Nanobody design against a bacterial ABM domain-containing protein

The target is a bacterial ABM domain-containing protein, or possibly one domain of it, with this sequence: MAVKILIKRKFKHGNIQAASRFVINNRSGAMQQPGYISSETLRSIDDKDKILVVSMWENMEAWEAWKNSEIRKANVAELNDYLIGEAEYERYSLGLPLE

The binder is a nanobody that starts as: QVQLQESGGGLVQAGGSLRLSCAASGSTFSDLDLGWYRQAPGKLRELVAAIDSDGSIIYADSVKGRFTISRDNAKNTVYLQMNSLKAEDTAVYYCNALEEQGWSNRRYWGQGTQVTVSS

Predicted complex (target, then binder):
């Protein structure tokens, strides 16, 4: 079942430009993975230091394989130096539960 | 919305050849990164060949020298010429397109076409 992954990041003030290459590297790496469907990188209208990435994957296994890859982990480690706190992850499936 | 339609699959003897075609619609074809993947029963889908919008090509090691990917932007079509076919090439072959629009990107798949290589 396809899943959507929301990644919420709060950057230190003014740091998005300096961190941009790592955001781009994560985007490019995800697009090469088996089971990648789509992604959007969004800047919050209400908070100039917040970025939301919404990605869609064929299943949770595809997302977990990318999330746990050494390439992604190394890039996220670099990105973390630019954040306030840690990235927040939310995971969604399509539809409503049927009773 | 990109729509992909494969054709050209079928049954062929080992050592033979097939040419797969994939017609694309619903986007500017010349901007798409295109590829062929395959999936054998009980196996994961794997990359066979890819050709990006700039014409750069990659092949899986298992098909190098035997398969050729090409694109015809005037006909909105990507091709896979498969020569020297082996039984291990038996799979469903899927056309793939990656639509990159900066901060919004999406991958599309065709329905697949069966290739069966007999001894």
């Amino acid at each position: 079942m396809a899943v959507k992954i929301l990644i919420k990041r709060k950057f230190k003030h003014g740091n998005i430009q300096a961190a941009s290459r790592f955001v781009i590297n994560n985007r490019s790496g995800a697009m090469q993975q088996p089971g990648y469907i789509s992604s959007e990188t969004l800047r919050s209208i209400d908070d100039k230091d917040k970025i939301l990435v919404v990605s869609m994957w064929e299943n949770m296994e595809a997302w977990e394989a990318w999330k746990n890859s050494e390439i992604r982990k190394a890039n996220v480690a670099e990105l973390n130096d630019y954040l306030i706190g840690e990235a927040e992850y939310e995971r969604y499936s399509l539809g409503l539960p049927l009773e | 919305q990109v729509q992909l339609q494969e054709s050209g699959g079928g049954l062929v003897q080992a050592g033979g050849s097939l040419r797969l075609s994939c017609a694309a619609s619903g986007s500017t074809f010349s901007d798409l990164d295109l590829g062929w993947y395959r999936q054998a029963p009980g196996k994961l889908r794997e990359l066979v060949a890819a050709i990006d919008s700039d014409g750069s090509i990659i092949y899986a090691d298992s098909v190098k020298g035997r398969f050729t990917i090409s694109r015809d932007n005037a006909k909105n079509t990507v091709y896979l010429q498969m020569n020297s076919l082996k039984a291990e090439d038996t799979a469903v072959y899927y056309c793939n397109a990656l639509e990159e629009q900066g901060w919004s990107n999406r991958r599309y798949w065709g329905q697949g076409t069966q290739v069966t290589v007999s001894s």

The target site combines a helical face (S20, V23, I24, R27, A30, M31, Q32), a loop (Q33, P34, Y36) and a strand running from I37 to T41. At the start, the binder's CDR3 lies along this strand, with W103, N105 and R107 making backbone hydrogen bonds to target T41, S39 and I37, respectively.

Numbering is sequential along each chain rather than by an antibody scheme, and residues belong to the binder unless marked as the target's. All structures are predicted, and every outcome comes from comparing their computed interface scores, with nothing measured. Each mutant is made from and judged against the working design, the best one so far.

The first mutant, G102D with R107G, is a far poorer predicted binder than the start. Originally, the backbone of G102 hydrogen-bonds to target R27, while R107 bonds to the backbone of target M31 and rests against target Y36. Glycine cannot supply those side-chain contacts, but the mutant has no reliable pose to show which replacement does the harm.

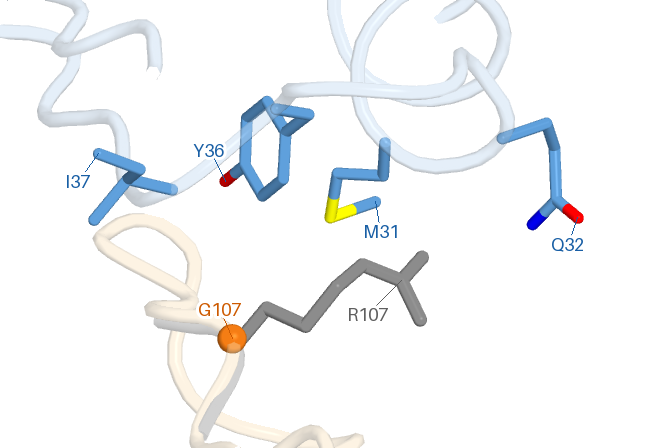
R107G overlaid on the starting pose near target M31, Q32, Y36 and I37, with the old side chain gray, the new residue orange and the target's residues blue. The close-ups each come from a single predicted structure, whose polar contacts are dashed; the description keeps to bonds found in a majority of the models.

Pairing G102D with N105D sends computed binding sharply down. N105 normally lies against target M31 and bonds through its backbone to target Y36 and S39. No dependable complex is predicted, though placing a carboxylate against methionine could be costly.

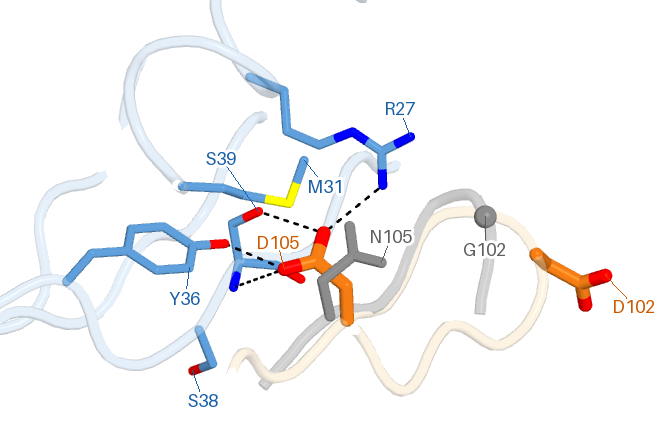
N105D and G102D with target R27, M31, Y36, S38 and S39.

R106K alone ranks lower. Lysine keeps the positive charge and sits against target I37 and S38 just as arginine does, so the contacts do not explain the loss.

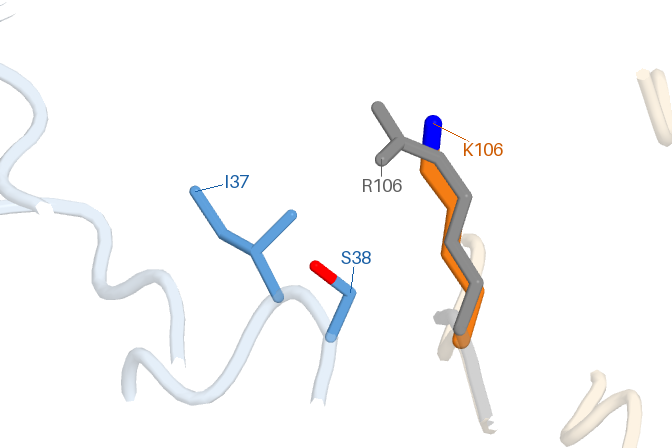
R106K beside target I37 and S38.

The mutant with S104R and N105Y is inferior by the score. R104 forms a salt bridge with target E40, which serine only grazed, and Y105 hydrogen-bonds to target R27 while touching target M31. However, the bond to target Y36 disappears, and G102 and W103 both lose contact with target R27, which may outweigh the gains.

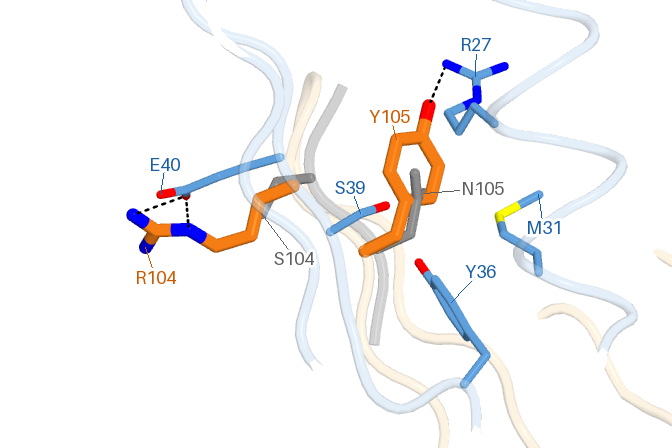
N105Y and S104R with target R27, M31, Y36, S39 and E40.

L98I with N105R is predicted to bind more tightly and becomes the working design. Where leucine met only target M31, the beta-branched I98 also reaches target A30 and Y36. R105 keeps the strand pairing, lies along target R27 and bonds to its backbone, while G102 and W103 let go of that residue. Beyond CDR3, framework Y37 now engages target M31 and P34, and I58 in CDR2 meets target Q32. The broader footprint plausibly explains the gain.

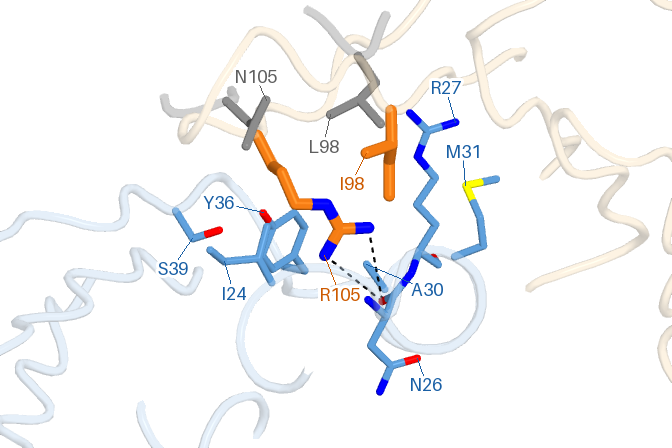
N105R and L98I among target R27, A30, M31, Y36 and S39.

With R105G, computed binding goes down. Glycine preserves the backbone bond to target S39 but has no side chain to lay along target R27. The pose shifts, and Y37, I58 and I98 each give up a recently gained contact, suggesting that arginine helps position the whole binder.

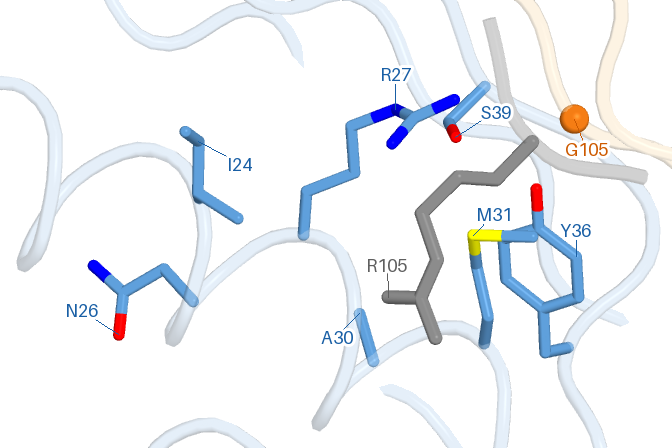
R105G near target R27, A30, M31, Y36 and S39.

I98V together with R105K ranks far lower, and the mutant cannot be placed with confidence. Both replacements are conservative, yet valine offers less surface to target A30, M31 and Y36, and lysine lacks the flat guanidinium group that may suit the contact with target R27.

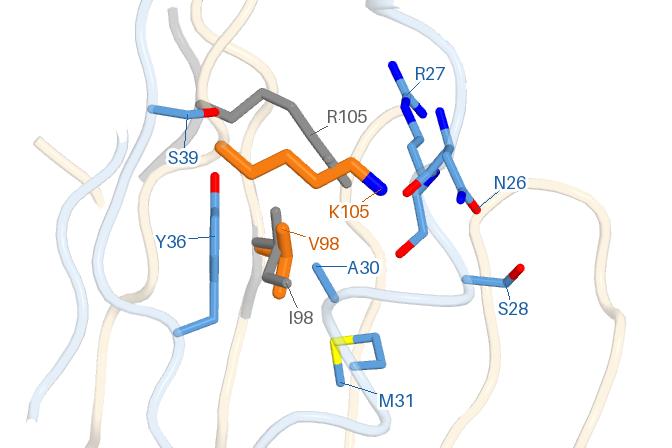
R105K and I98V overlaid on the working design's pose, near target R27, A30, M31 and Y36.

Combining L34V in CDR1 with R107P gives a much poorer predicted binder, with no trustworthy pose. In the working design, R107 bonds to the backbone of target A30, M31, Q33 and P34 and pairs with target I37. Proline has neither side-chain donors nor a backbone NH, making it the likelier cause, since L34 only brushes target M31.

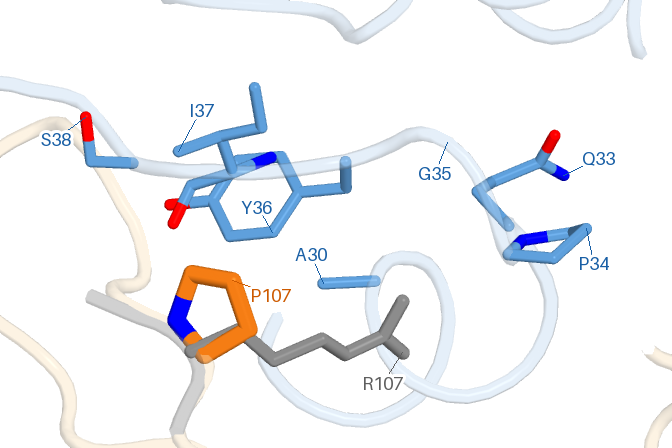
R107P overlaid on the working design's pose, near target A30, Q33, P34, Y36 and I37.

N96T, at the base of CDR3, is superior by the score and joins I98 and R105 in the working design. Asparagine hardly reached target M31, whereas threonine rests against it, probably because its methyl group suits the nonpolar methionine. Y37 adds a bond to the backbone of target Q32, and R107 settles against target Y36 and I37.

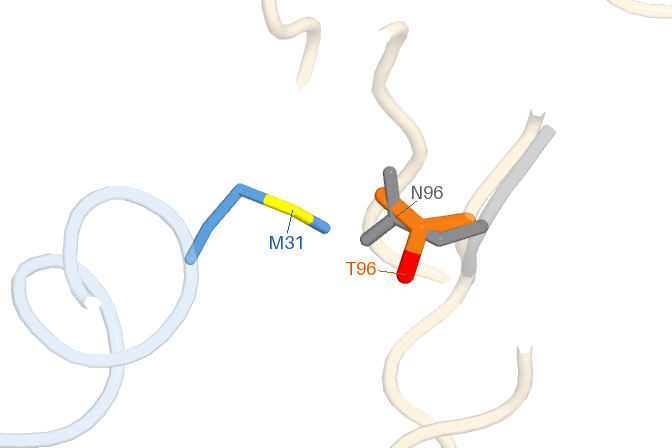
N96T beside target M31.

S53G with S104T leaves computed binding about level and is not kept. Position 53 in CDR2 loses a marginal contact with target R27, and T104 skims target S39 and E40 as serine did. R105 trades its bond to the backbone of target R27 for bonds to target V23 and Y36, so that particular bond seems replaceable.

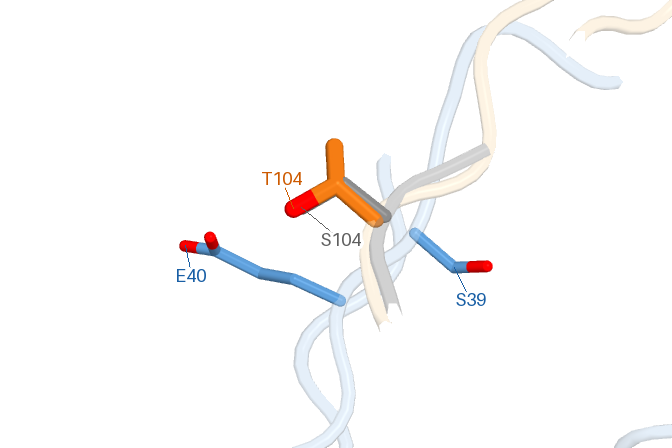
S104T next to target S39 and E40.

I98L and R105N, which restore two starting residues while keeping T96, are predicted to make binding far weaker. L98 again touches only target M31, and N105 leaves target R27 for that same methionine. The pose shifts and Y37 loses its hold on target M31, Q32 and P34, largely undoing the broader footprint.

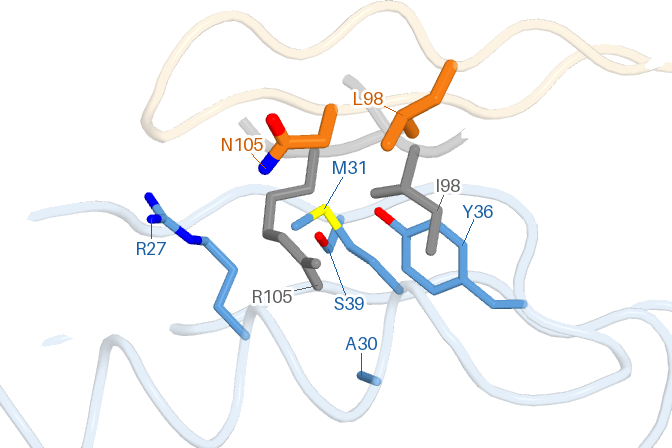
R105N and I98L with target R27, A30, M31, Y36 and S39.

The CDR1 mutant L34S with G35L ranks much lower. Both original residues sit at the fringe of target M31, and neither new one makes a lasting contact. T96 comes off target M31, and I98 and R107 lose target A30. The damage may be indirect, since position 34 usually points into the nanobody core and bulk at 35 could crowd CDR3.

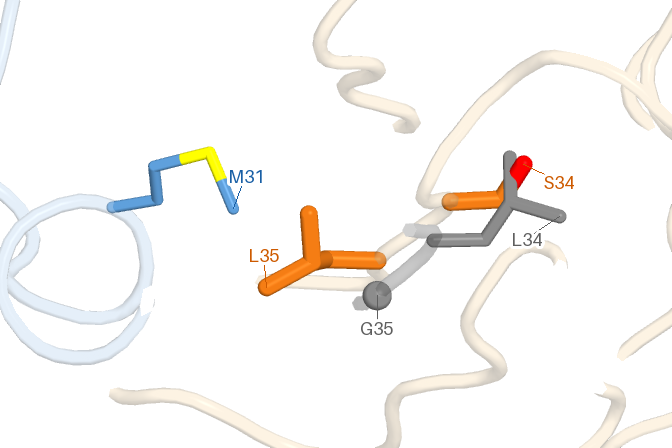
G35L and L34S near target M31.

For I98H with W103Y, computed binding falls steeply. No reliable pose emerges, but histidine puts a polar ring where isoleucine met a largely nonpolar patch, and tyrosine is smaller than the tryptophan that covered target S20, I24 and T41. Either could contribute.

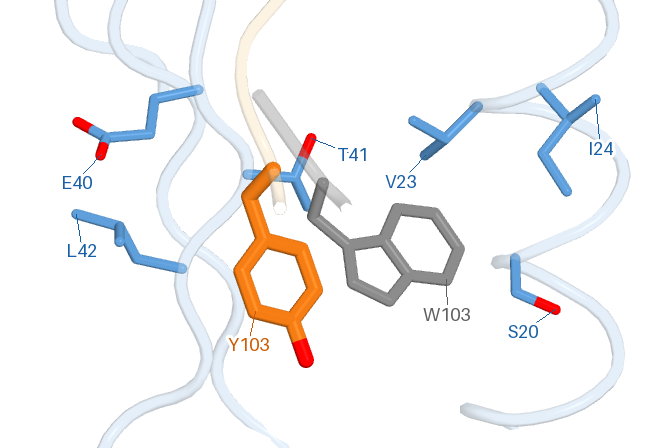
W103Y overlaid on the working design's pose, near target S20, V23, I24 and T41.

L34I with G35T is far inferior by the score and yields no credible complex. The original residues' faint contact with target M31 does not account for so large a loss. Two adjacent beta-branched side chains may distort this part of the binder.

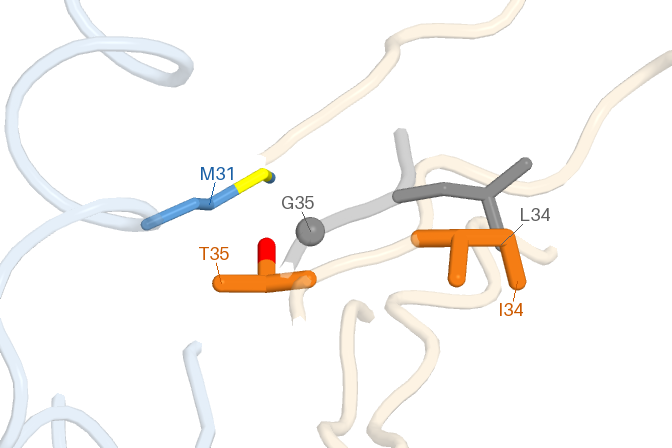
G35T and L34I near target M31.

R105N by itself makes a far poorer predicted binder. The strand bond to target S39 survives, and G102 and W103 return to target R27, but Y37 loses its bond to target M31, while L47 and I58 leave target Q32. This isolates the value of R105 when I98 and T96 are present. The contacts do not make clear why asparagine costs more here than glycine did in the earlier design.

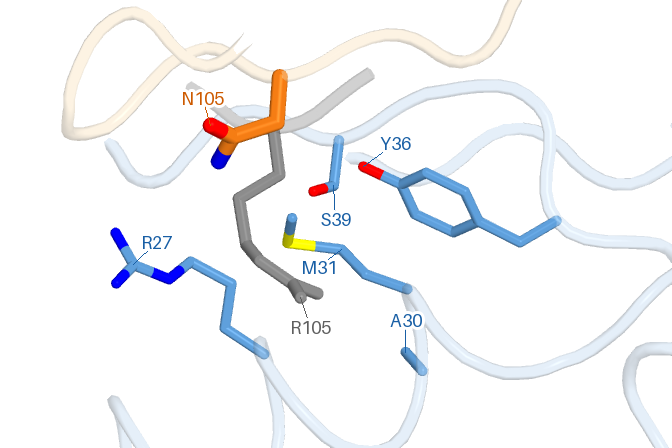
R105N with target R27, A30, M31, Y36 and S39.

A50R in CDR2 plus R105H is predicted to bind much more weakly. R50 gains a hydrogen bond to target Q32, and H105 touches target R27 and M31. Yet the binder shifts, costing Y37 its contacts with target M31 and P34 and pulling L47 off target Q32. Framework contacts again suffer when R105 goes, although R50 may share the blame.

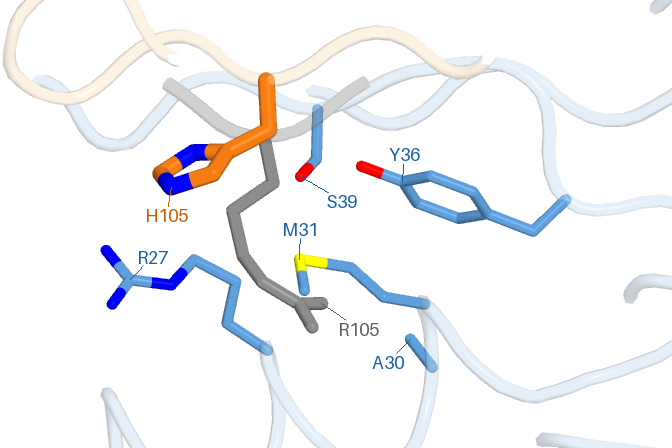
R105H among target R27, A30, M31, Y36 and S39.

G35F with I58S ranks far below the working design. Serine loses isoleucine's contact with target Q32, and phenylalanine, for all its size, still only grazes target M31. T96 and I98 lose the same helix contacts as in the G35L mutant, which supports the idea of crowding at position 35.

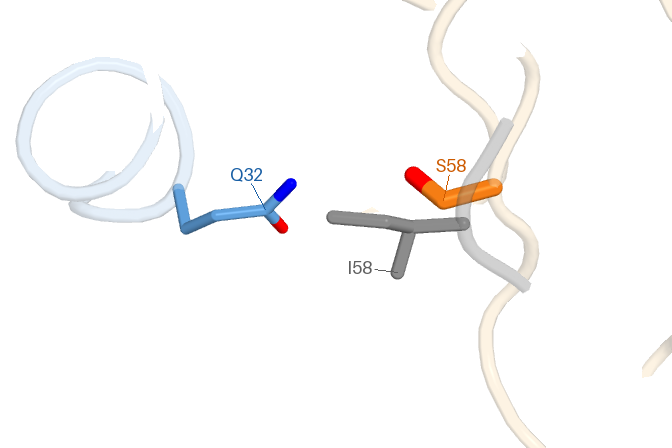
I58S beside target Q32.

S53Y with W103S scores about the same and is not carried forward. S103 keeps the backbone pairing with target T41 and adds a hydrogen bond there, but gives up target S20 and I24. Meanwhile Y53, D31, D33 and E100 gather around target R27, with D33 forming a salt bridge. These gains may offset the missing tryptophan, though neither replacement is tested alone.

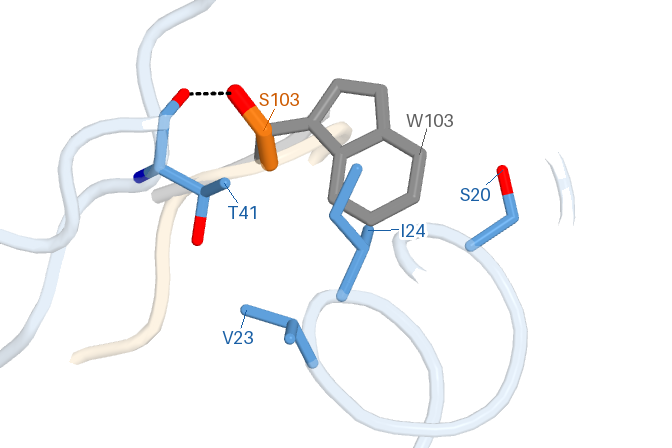
W103S with target S20, V23, I24 and T41.

With S104W and R106H, computed binding drops a long way, and the pose is uncertain. S104 only skirted target S39 and E40, while R106 lay against target S38. Two rings in this stretch might disturb the strand pairing, and the earlier lysine result suggests that position 106 is sensitive by itself.

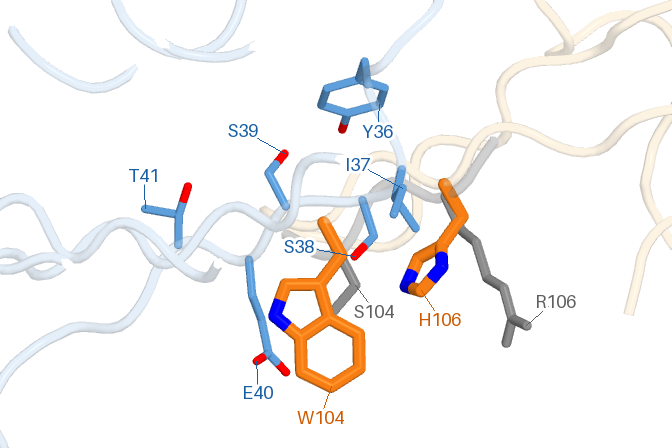
S104W and R106H overlaid on the working design's pose, along target Y36 to T41.

The best design overall carries N96T, L98I and N105R. It is a far better predicted binder than the start and has a confidently modelled interface. Its sequence is: QVQLQESGGGLVQAGGSLRLSCAASGSTFSDLDLGWYRQAPGKLRELVAAIDSDGSIIYADSVKGRFTISRDNAKNTVYLQMNSLKAEDTAVYYCTAIEEQGWSRRRYWGQGTQVTVSS

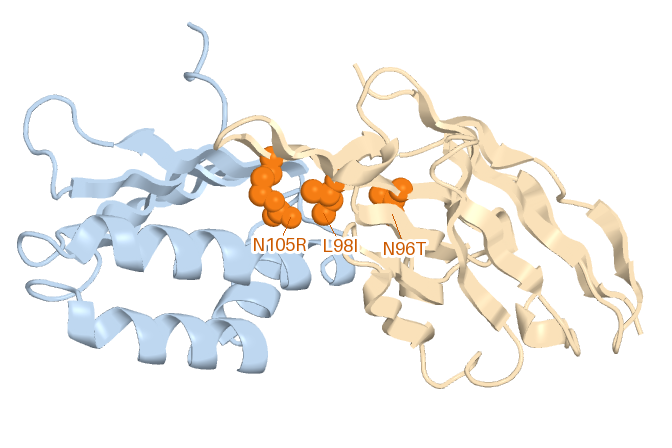
The final complex, with the target pale blue, the binder pale orange and the side chains changed by N96T, L98I and N105R as orange spheres.

The predictions favor a binder that pairs with the target's strand while enclosing target M31 on the neighboring helix. The backbones of positions 103, 105 and 107 provide the pairing with target T41, S39 and I37. Arginine is preferred at 105, along target R27, and over lysine at 106, and it appears well suited to 107, where it bonds to the backbone at the end of the helix. Compact, beta-branched T96 and I98 cover target M31, although only threonine's benefit is isolated. An aromatic hydrogen-bond donor at 37 and aliphatic side chains at 47 and 58 complete the interface around target Q32 and P34.

The predictions disfavor replacing R105, even when the new residue makes contacts of its own. On the evidence of paired replacements, they also argue against glycine or proline at 107, aspartate at 102, and changes to L34 or G35. Positions 53, 103 and 104 show some latitude, with level scores in mutants that keep the strand pairing and the contacts around target M31 and Q32.